The starting design is an antibody Fv that sits against the helices of a coiled coil domain-containing protein from Planctomycetales. All structures and binding outcomes here are computed, not measured.

Target: MSDSNQPEQKKDMLAQLISSLKQERDEIALKIHLGKEDLKDEWEKLEARWNQLNDDYEPAKKAAAETADDVWQALKLVGDELKSGFQKIRKSL

Starting design: VH: EVQLVESGGGVVQPGGSLRLSCVASGFIFSNYERNWVRQAPGKGLEWVAFVSYNGRRKYYAESVRGRFTISRDDSKNTVFLQMDSLRPEDTAIYYCAKDDLYLFPPPWGDALVHWGQGTLVTVSS VL: QSALTQPASVSGSPGQSITISCTGTTSNIGGRYGVSWYQQHPGKAPKAIIFDTNKRLSGISNRFSGSKFGNTASLTISGLQAEDEADYYCAAYASAWVLLFGGGTKVTVL

Modelled complex:
Amino acid sequence: MSDSNQPEQKKDMLAQLISSLKQERDEIALKIHLGKEDLKDEWEKLEARWNQLNDDYEPAKKAAAETADDVWQALKLVGDELKSGFQKIRKSL
Amino acid sequence: EVQLVESGGGVVQPGGSLRLSCVASGFIFSNYERNWVRQAPGKGLEWVAFVSYNGRRKYYAESVRGRFTISRDDSKNTVFLQMDSLRPEDTAIYYCAKDDLYLFPPPWGDALVHWGQGTLVTVSS
Amino acid sequence: QSALTQPASVSGSPGQSITISCTGTTSNIGGRYGVSWYQQHPGKAPKAIIFDTNKRLSGISNRFSGSKFGNTASLTISGLQAEDEADYYCAAYASAWVLLFGGGTKVTVL
Repeated sequence: MSDSNQPEQKKDMLAQLISSLKQERDEIALKIHLGKEDLKDEWEKLEARWNQLNDDYEPAKKAAAETADDVWQALKLVGDELKSGFQKIRKSL
Repeated sequence: EVQLVESGGGVVQPGGSLRLSCVASGFIFSNYERNWVRQAPGKGLEWVAFVSYNGRRKYYAESVRGRFTISRDDSKNTVFLQMDSLRPEDTAIYYCAKDDLYLFPPPWGDALVHWGQGTLVTVSS
Repeated sequence: QSALTQPASVSGSPGQSITISCTGTTSNIGGRYGVSWYQQHPGKAPKAIIFDTNKRLSGISNRFSGSKFGNTASLTISGLQAEDEADYYCAAYASAWVLLFGGGTKVTVL
């Protein structure tokens, strides 16, 4: 009845989350570069966490059949935390 | 289960050098940041150095900047602290420590959640 | 630098509550990064007990709680027990990855 048990749908939702985070990262980085120096240090931490997530995601995606479920779960957890962090910094813009 | 094991401590005269190692094991991802934190005998904790998961960011406490160099070898899950121009005030237990992005902290809630047991460095004439 | 100030010692009787203060500036405790707390028994490595100001690590008793108001963070230990006798350190970031520790507080259980 529910499609939540299909691994490919869960991986597709993570891929959509990663794509939206990348777009939001690019938008926030531009605004901070253009004039929000008081947020630069806070953004540096958040951007570094995004870079780590993205660097860990690409190998897992390339070797998806060999990637354990707890890896996907960890990537999703970090992605959700980054989404919350991006929302928080956006409110301060 | 994550373990951090420090090594390379010992006794050295002022002006000497030592290289500390921190080997990590038991974690899902190979790319972790590392911190060195030291504690002089009978004193408190002092953060010493940081290296990011990919090695691109390195930061040092002012007390050691220019004398200590942090580096990493990801093929061995090892982080190094090269300590040059050692001084008596560098005498301490040196701990390797890290946060854990994938288990606990939100982006701004970092804490050093994994610690080794430390390695003793004694600088005396 | 010694930007975070803790009392040198705090004592209490079994069953009482004690609070350890940690005072810094708007650049660290008063900033956007959460405060962390560490417990250290003699001869042992420090152990993280609180992260993100008020969140306990897994396995840490709910007798430990953290808070922050302005530039001062607090660790409260309720129902004080003999095993709580240890040194306690607060920590806060001065910038993204530059960490400051407090001077430490010795907790004595009378």

Binder residues are marked HC (heavy chain) or LC (light chain), and unmarked residues belong to the target. Numbering is sequential along each chain.

CDR-H3 lays HC Leu101 and HC Trp108 against a partly hydrophobic surface that includes Leu46 and Val78, while HC Asp99 and HC Asp110 meet nearby positive charges. CDR-H2 reaches Glu44 and Asp55, and the LC loops gather around Asp41, Glu42 and Lys45. Each mutant is made from the best design so far, called the template, and compared with it.

## Mutant 1: HC Phe104

Under the swap of HC Phe104 to Trp, predicted binding is essentially unaffected. The Phe has no steady target contact, whereas the larger Trp reaches Leu46 and Arg49. Added contact need not bring a gain, and the template stays.

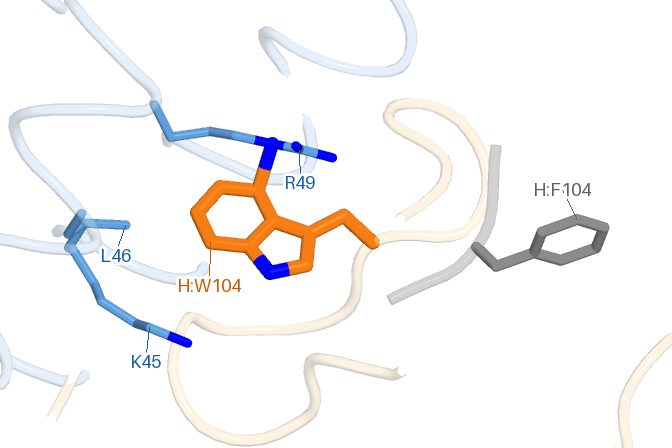
HC Phe104 to Trp, with the old binder laid onto the new pose: old side chain gray, new one orange, and target Lys45, Leu46 and Arg49 blue. Only one of the repeated predictions is pictured each time, with dashes for its possible hydrogen bonds; the description keeps to bonds found in a majority of the models.

## Mutant 2: HC Tyr53

With HC Tyr53 to Phe, predicted binding weakens sharply. The Tyr rests against Asn51, Gln52 and Asp55, hydrogen bonding to Asp55 and the nearby backbone. The mutant cannot be placed reliably on the target. Since Phe lacks only the hydroxyl, that group probably anchors this loop.

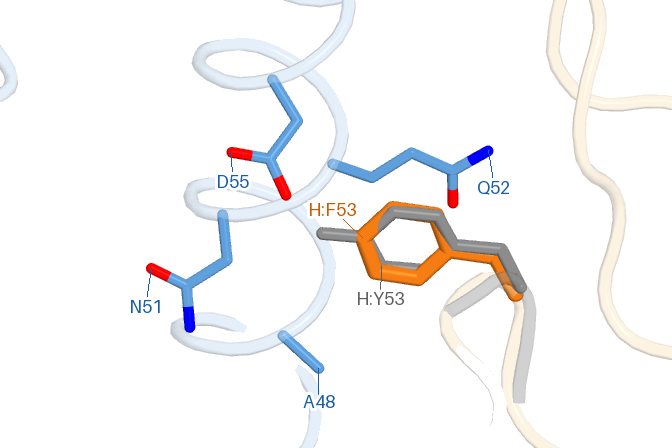
HC Tyr53 to Phe, laid onto the template's pose near Asn51, Gln52 and Asp55.

## Mutant 3: HC Arg57 and LC Trp97

The mutant combining HC Arg57 to Asn and LC Trp97 to Lys is predicted to bind far worse than the template. The Arg forms a salt bridge with Glu44, and the Trp covers Glu44, Lys45 and Ala48. No dependable pose emerges without them, and either swap could be responsible.

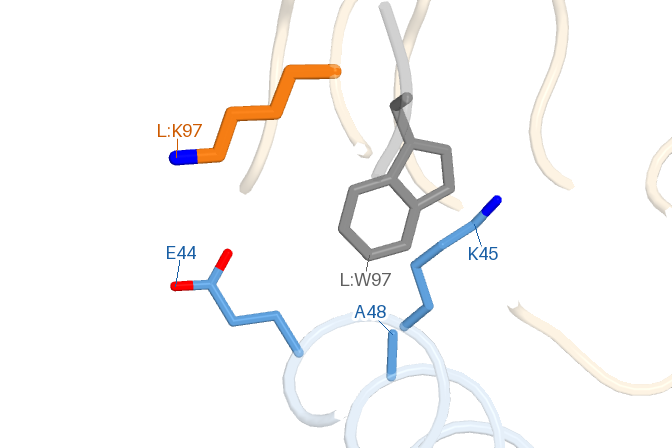
LC Trp97 to Lys beside Glu44, Lys45 and Ala48.

## Mutant 4: HC Asp110 and the LC loops

Under HC Asp110 to Pro, LC Arg32 to Pro, LC Tyr33 to Gly and LC Ala96 to Ser, modelled binding is worse. In the template, HC Asp110 pairs with Lys45 and Arg49, LC Arg32 pairs with Glu42, and LC Tyr33 and the LC Ala96 backbone hydrogen bond to Asp41. The mutant's placement is uncertain; lost charge pairing and altered loop shapes may both contribute.

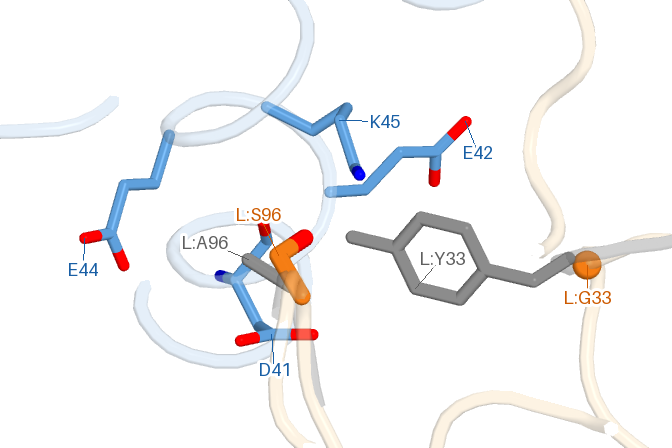
LC Ala96 to Ser and LC Tyr33 to Gly, laid onto the template's pose near Asp41, Glu42 and Lys45.

## Mutant 5: HC Trp108

With HC Trp108 to Lys, computed binding weakens. The Trp spans Glu42, Leu46, Gly85 and Lys88, while the Lys mutant finds no convincing pose. A thin, charged chain probably cannot replace a broad ring on this surface.

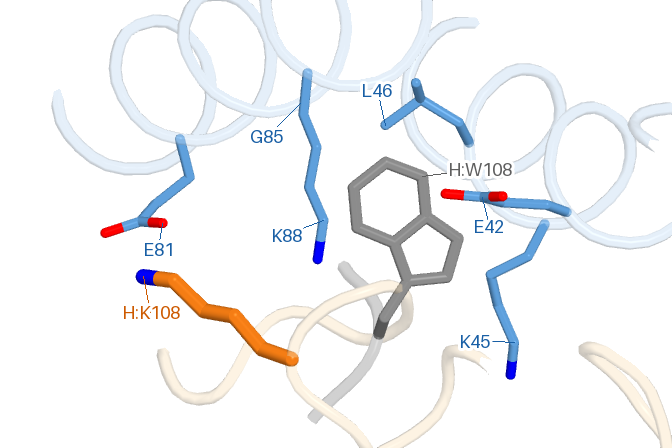
HC Trp108 to Lys, laid onto the template's pose near Glu42, Leu46, Gly85 and Lys88.

## Mutant 6: HC Tyr59 and LC Trp97

Set against the template, the mutant with HC Tyr59 to Val and LC Trp97 to Phe is predicted to bind better. The Val gives up the Tyr's hydrogen bond to Glu44. The Phe keeps Glu44 and Lys45 covered and trades Ala48 for Asp41, while HC Arg57 gains a salt bridge with Asp41. Smaller side chains may let the loops settle differently, though neither swap can be credited alone. This becomes the template.

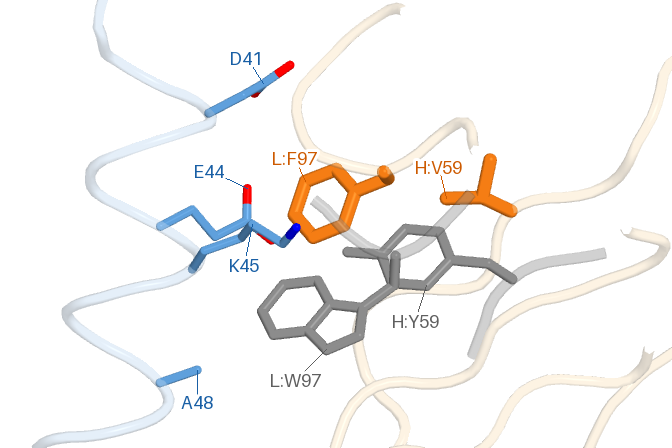
LC Trp97 to Phe and HC Tyr59 to Val beside Asp41, Glu44, Lys45 and Ala48.

## Mutant 7: HC Trp108 and LC Ala96

Under HC Trp108 to Gly and LC Ala96 to Tyr, predicted binding is far worse. The Trp lies against Glu42, Lys88 and Ile89, and the Ala fits against Asp41 and Lys45. Gly removes the ring and Tyr may crowd the Ala's site, but there is no trustworthy pose to check this against.

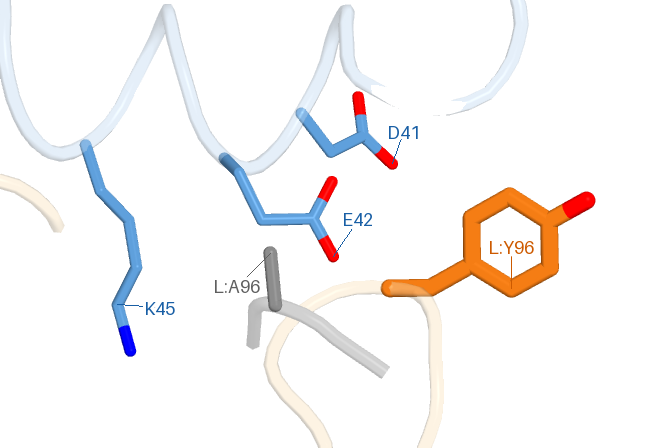
LC Ala96 to Tyr, laid onto the template's pose near Asp41, Glu42 and Lys45.

## Mutant 8: HC Asn54

With HC Asn54 to Arg, predicted binding improves. The Asn makes no lasting contact, but the longer, positive Arg forms a salt bridge with Asp55. That pairing is the likeliest reason, although CDR-H1 contacts also shift: HC Tyr32 gains a hydrogen bond to Arg49 and HC Asn31 loses its bond to Gln52. The swap joins the template.

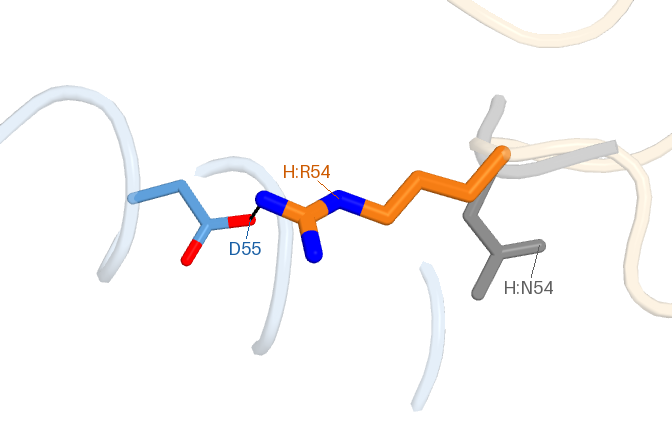
HC Asn54 to Arg beside Asp55.

## Mutant 9: CDR-H1 and CDR-H3

The mutant carrying HC Ile28 to Pro, HC Tyr32 to Thr, HC Phe104 to Trp and HC Pro106 to Ser is predicted to bind better than the template. In CDR-H1, HC Pro28 gives up the Ile's packing against Val71 and Leu75, and HC Thr32 keeps Gln52 but lets go of Arg49.

In CDR-H3, HC Trp104 rests on Glu81, which the Phe only grazes. HC Ser106 exchanges the Pro's packing against Leu46 and Glu81 for a backbone hydrogen bond to Arg49, and HC Tyr102 gains a hydrogen bond to Asp56. A better seated CDR-H3 may outweigh the losses, but the individual effects cannot be separated. All four swaps carry forward.

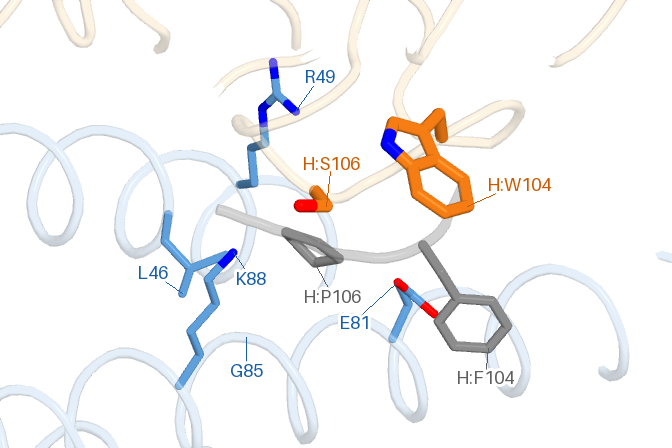
HC Pro106 to Ser and HC Phe104 to Trp beside Leu46, Arg49 and Glu81.

## Mutant 10: LC Ala96

Under LC Ala96 to Pro, modelled binding is worse. The Pro keeps the Ala's contacts with Asp41, Glu42 and Lys45, so the site itself does not explain the result. The cost may be indirect, since HC Trp108 loses its hold on Glu42 and Ile89.

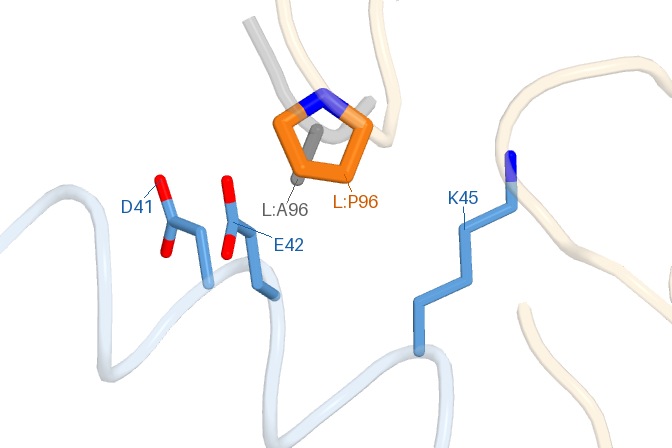
LC Ala96 to Pro beside Asp41, Glu42 and Lys45.

## Mutant 11: HC Tyr53 and CDR-H3

With HC Tyr53 to Phe, HC Leu101 to Ile, HC Pro105 to Arg and HC Trp108 to Gln, predicted binding weakens greatly. The Ile preserves the Leu's contacts, but the Phe loses Asp55. The Arg merely brushes Glu81, where the Pro engages Arg49, Val78 and Glu81. The Gln keeps a hydrogen bond to Glu42 but none of the Trp's packing. These losses probably add up.

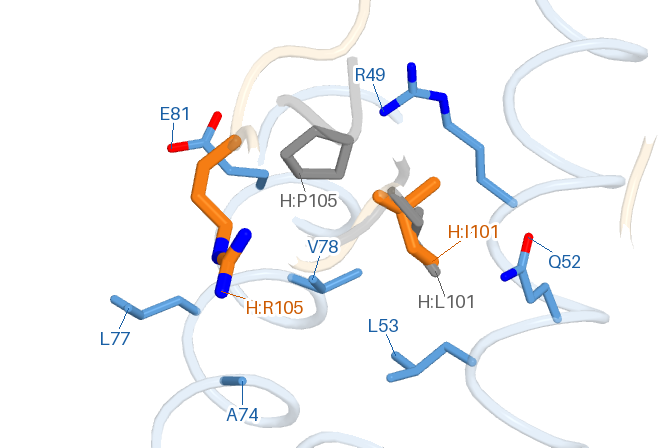
HC Leu101 to Ile and HC Pro105 to Arg beside Arg49, Gln52, Val78 and Glu81.

## Mutant 12: HC Pro107 and LC Ala96

Compared with the template, the mutant with HC Pro107 to Phe and LC Ala96 to Pro is expected to bind worse. The Phe keeps Leu46 but loses Lys45, and LC Pro96 here lacks the Ala's backbone bond to Lys45. HC Pro105 and HC Trp108 also lose hydrogen bonds, suggesting a disturbed CDR-H3. The LC swap is unfavorable alone, so the Phe's share is unclear.

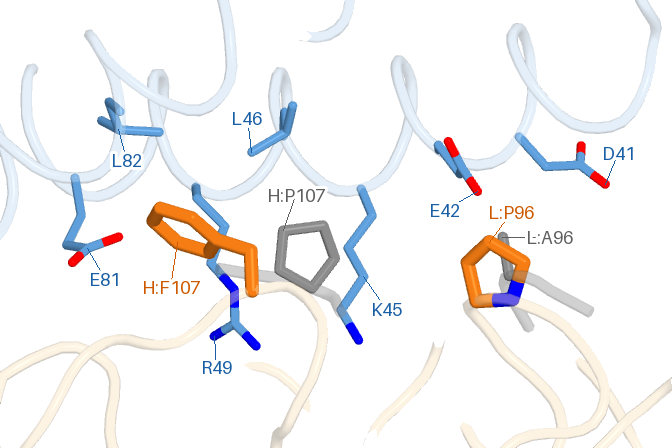
HC Pro107 to Phe and LC Ala96 to Pro beside Asp41, Glu42, Lys45 and Leu46.

## Mutant 13: HC Tyr53 and LC Arg32

Under HC Tyr53 to Ala and LC Arg32 to Glu, computed binding is far worse. The Ala no longer reaches Asn51, Gln52 or Asp55. The Glu removes a positive charge close to Lys88 but forfeits the salt bridge with Glu42. Any relief from repulsion is apparently too small to cover the combined losses.

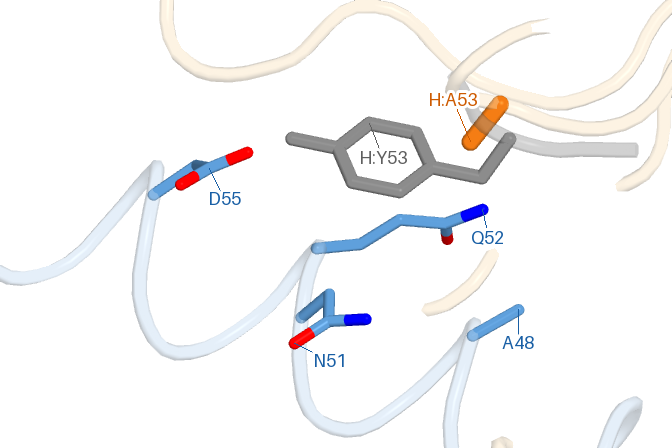
HC Tyr53 to Ala beside Asn51, Gln52 and Asp55.

## Mutant 14: HC Tyr53 and HC Asp110

With HC Tyr53 to Val and HC Asp110 to Trp, predicted binding falls steeply. The Val touches only Ala48, leaving the Tyr's site around Asp55. The neutral Trp skims Arg49, where the Asp forms salt bridges with Lys45 and Arg49. Hydrophobic side chains seem poor substitutes at these polar sites.

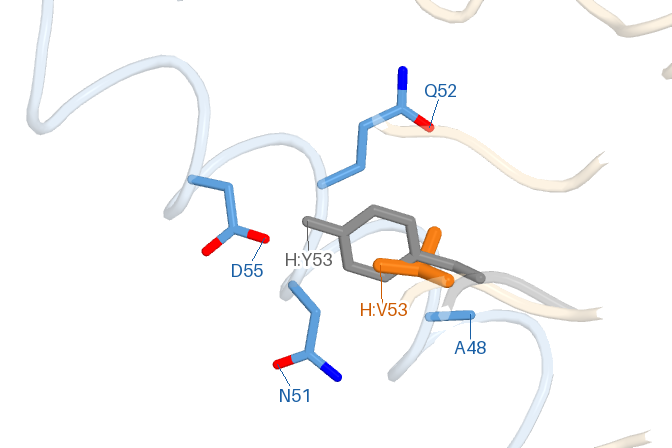
HC Tyr53 to Val beside Ala48, Asn51, Gln52 and Asp55.

## Mutant 15: HC Pro105

The HC Pro105 to Lys mutant is predicted to bind far worse than the template. The Pro lies against Val78 and Glu81, with its backbone bonded to Arg49. The Lys still touches Glu81, but its backbone bonds to Lys88 instead, and HC Tyr102 loses Asp56, Leu75 and Val78. The rigid Pro probably holds the loop in shape for its neighbors.

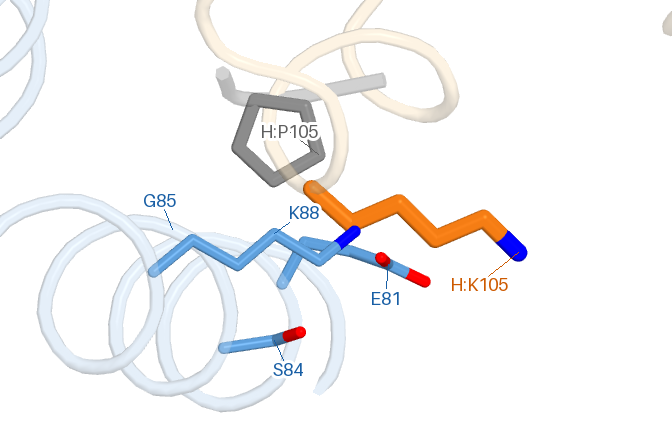
HC Pro105 to Lys near Glu81 and Lys88, with the old binder laid onto the new pose.

## The final design and what the target wants

Mutant 9, which includes the swaps from mutants 6 and 8, is the best design overall. It is predicted to bind far better than the start, with a confidently modelled interface.

Final design: VH: EVQLVESGGGVVQPGGSLRLSCVASGFPFSNTERNWVRQAPGKGLEWVAFVSYRGRRKVYAESVRGRFTISRDDSKNTVFLQMDSLRPEDTAIYYCAKDDLYLWPSPWGDALVHWGQGTLVTVSS VL: QSALTQPASVSGSPGQSITISCTGTTSNIGGRYGVSWYQQHPGKAPKAIIFDTNKRLSGISNRFSGSKFGNTASLTISGLQAEDEADYYCAAYASAFVLLFGGGTKVTVL

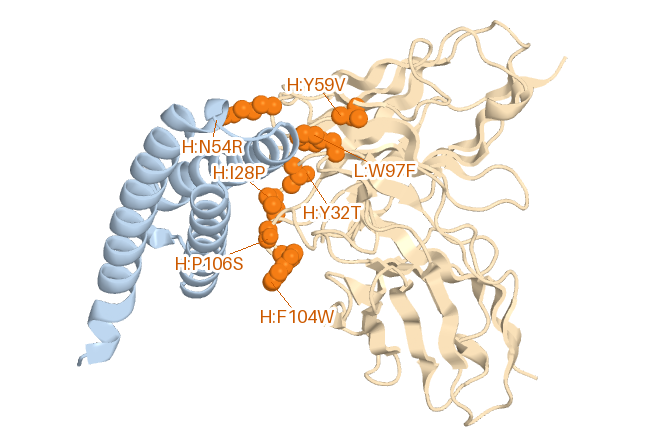
The final complex, with the target pale blue, the binder pale orange, and side chains that differ from the start as orange spheres.

The predictions favor matching the target's charges patch by patch. HC Arg54 meets Asp55, HC Arg57 meets Asp41 and Glu44, and LC Arg32 meets Glu42. On the basic patch, HC Asp99 pairs with Arg49, and HC Asp110 with Lys45 and Arg49. Of these, only HC Arg54 is tested by a lone swap.

They also favor a hydroxyl-bearing ring at HC Tyr53, a broad aromatic at HC Trp108 across Leu46, Gly85 and Ile89, and a rigid HC Pro105. HC Leu101 and HC Tyr102 supply hydrophobic cover around Val78, while small LC Ala96 and aromatic LC Phe97 fit beside Asp41 and Lys45.

The predictions argue against removing the HC Tyr53 hydroxyl, shrinking HC Trp108, putting a long basic chain in place of HC Pro105, or changing LC Ala96 to Pro. Mutants that replace salt-bridging residues also fare poorly, though always alongside other swaps. A swap that keeps its own contacts can still unseat another loop, so the whole interface needs checking.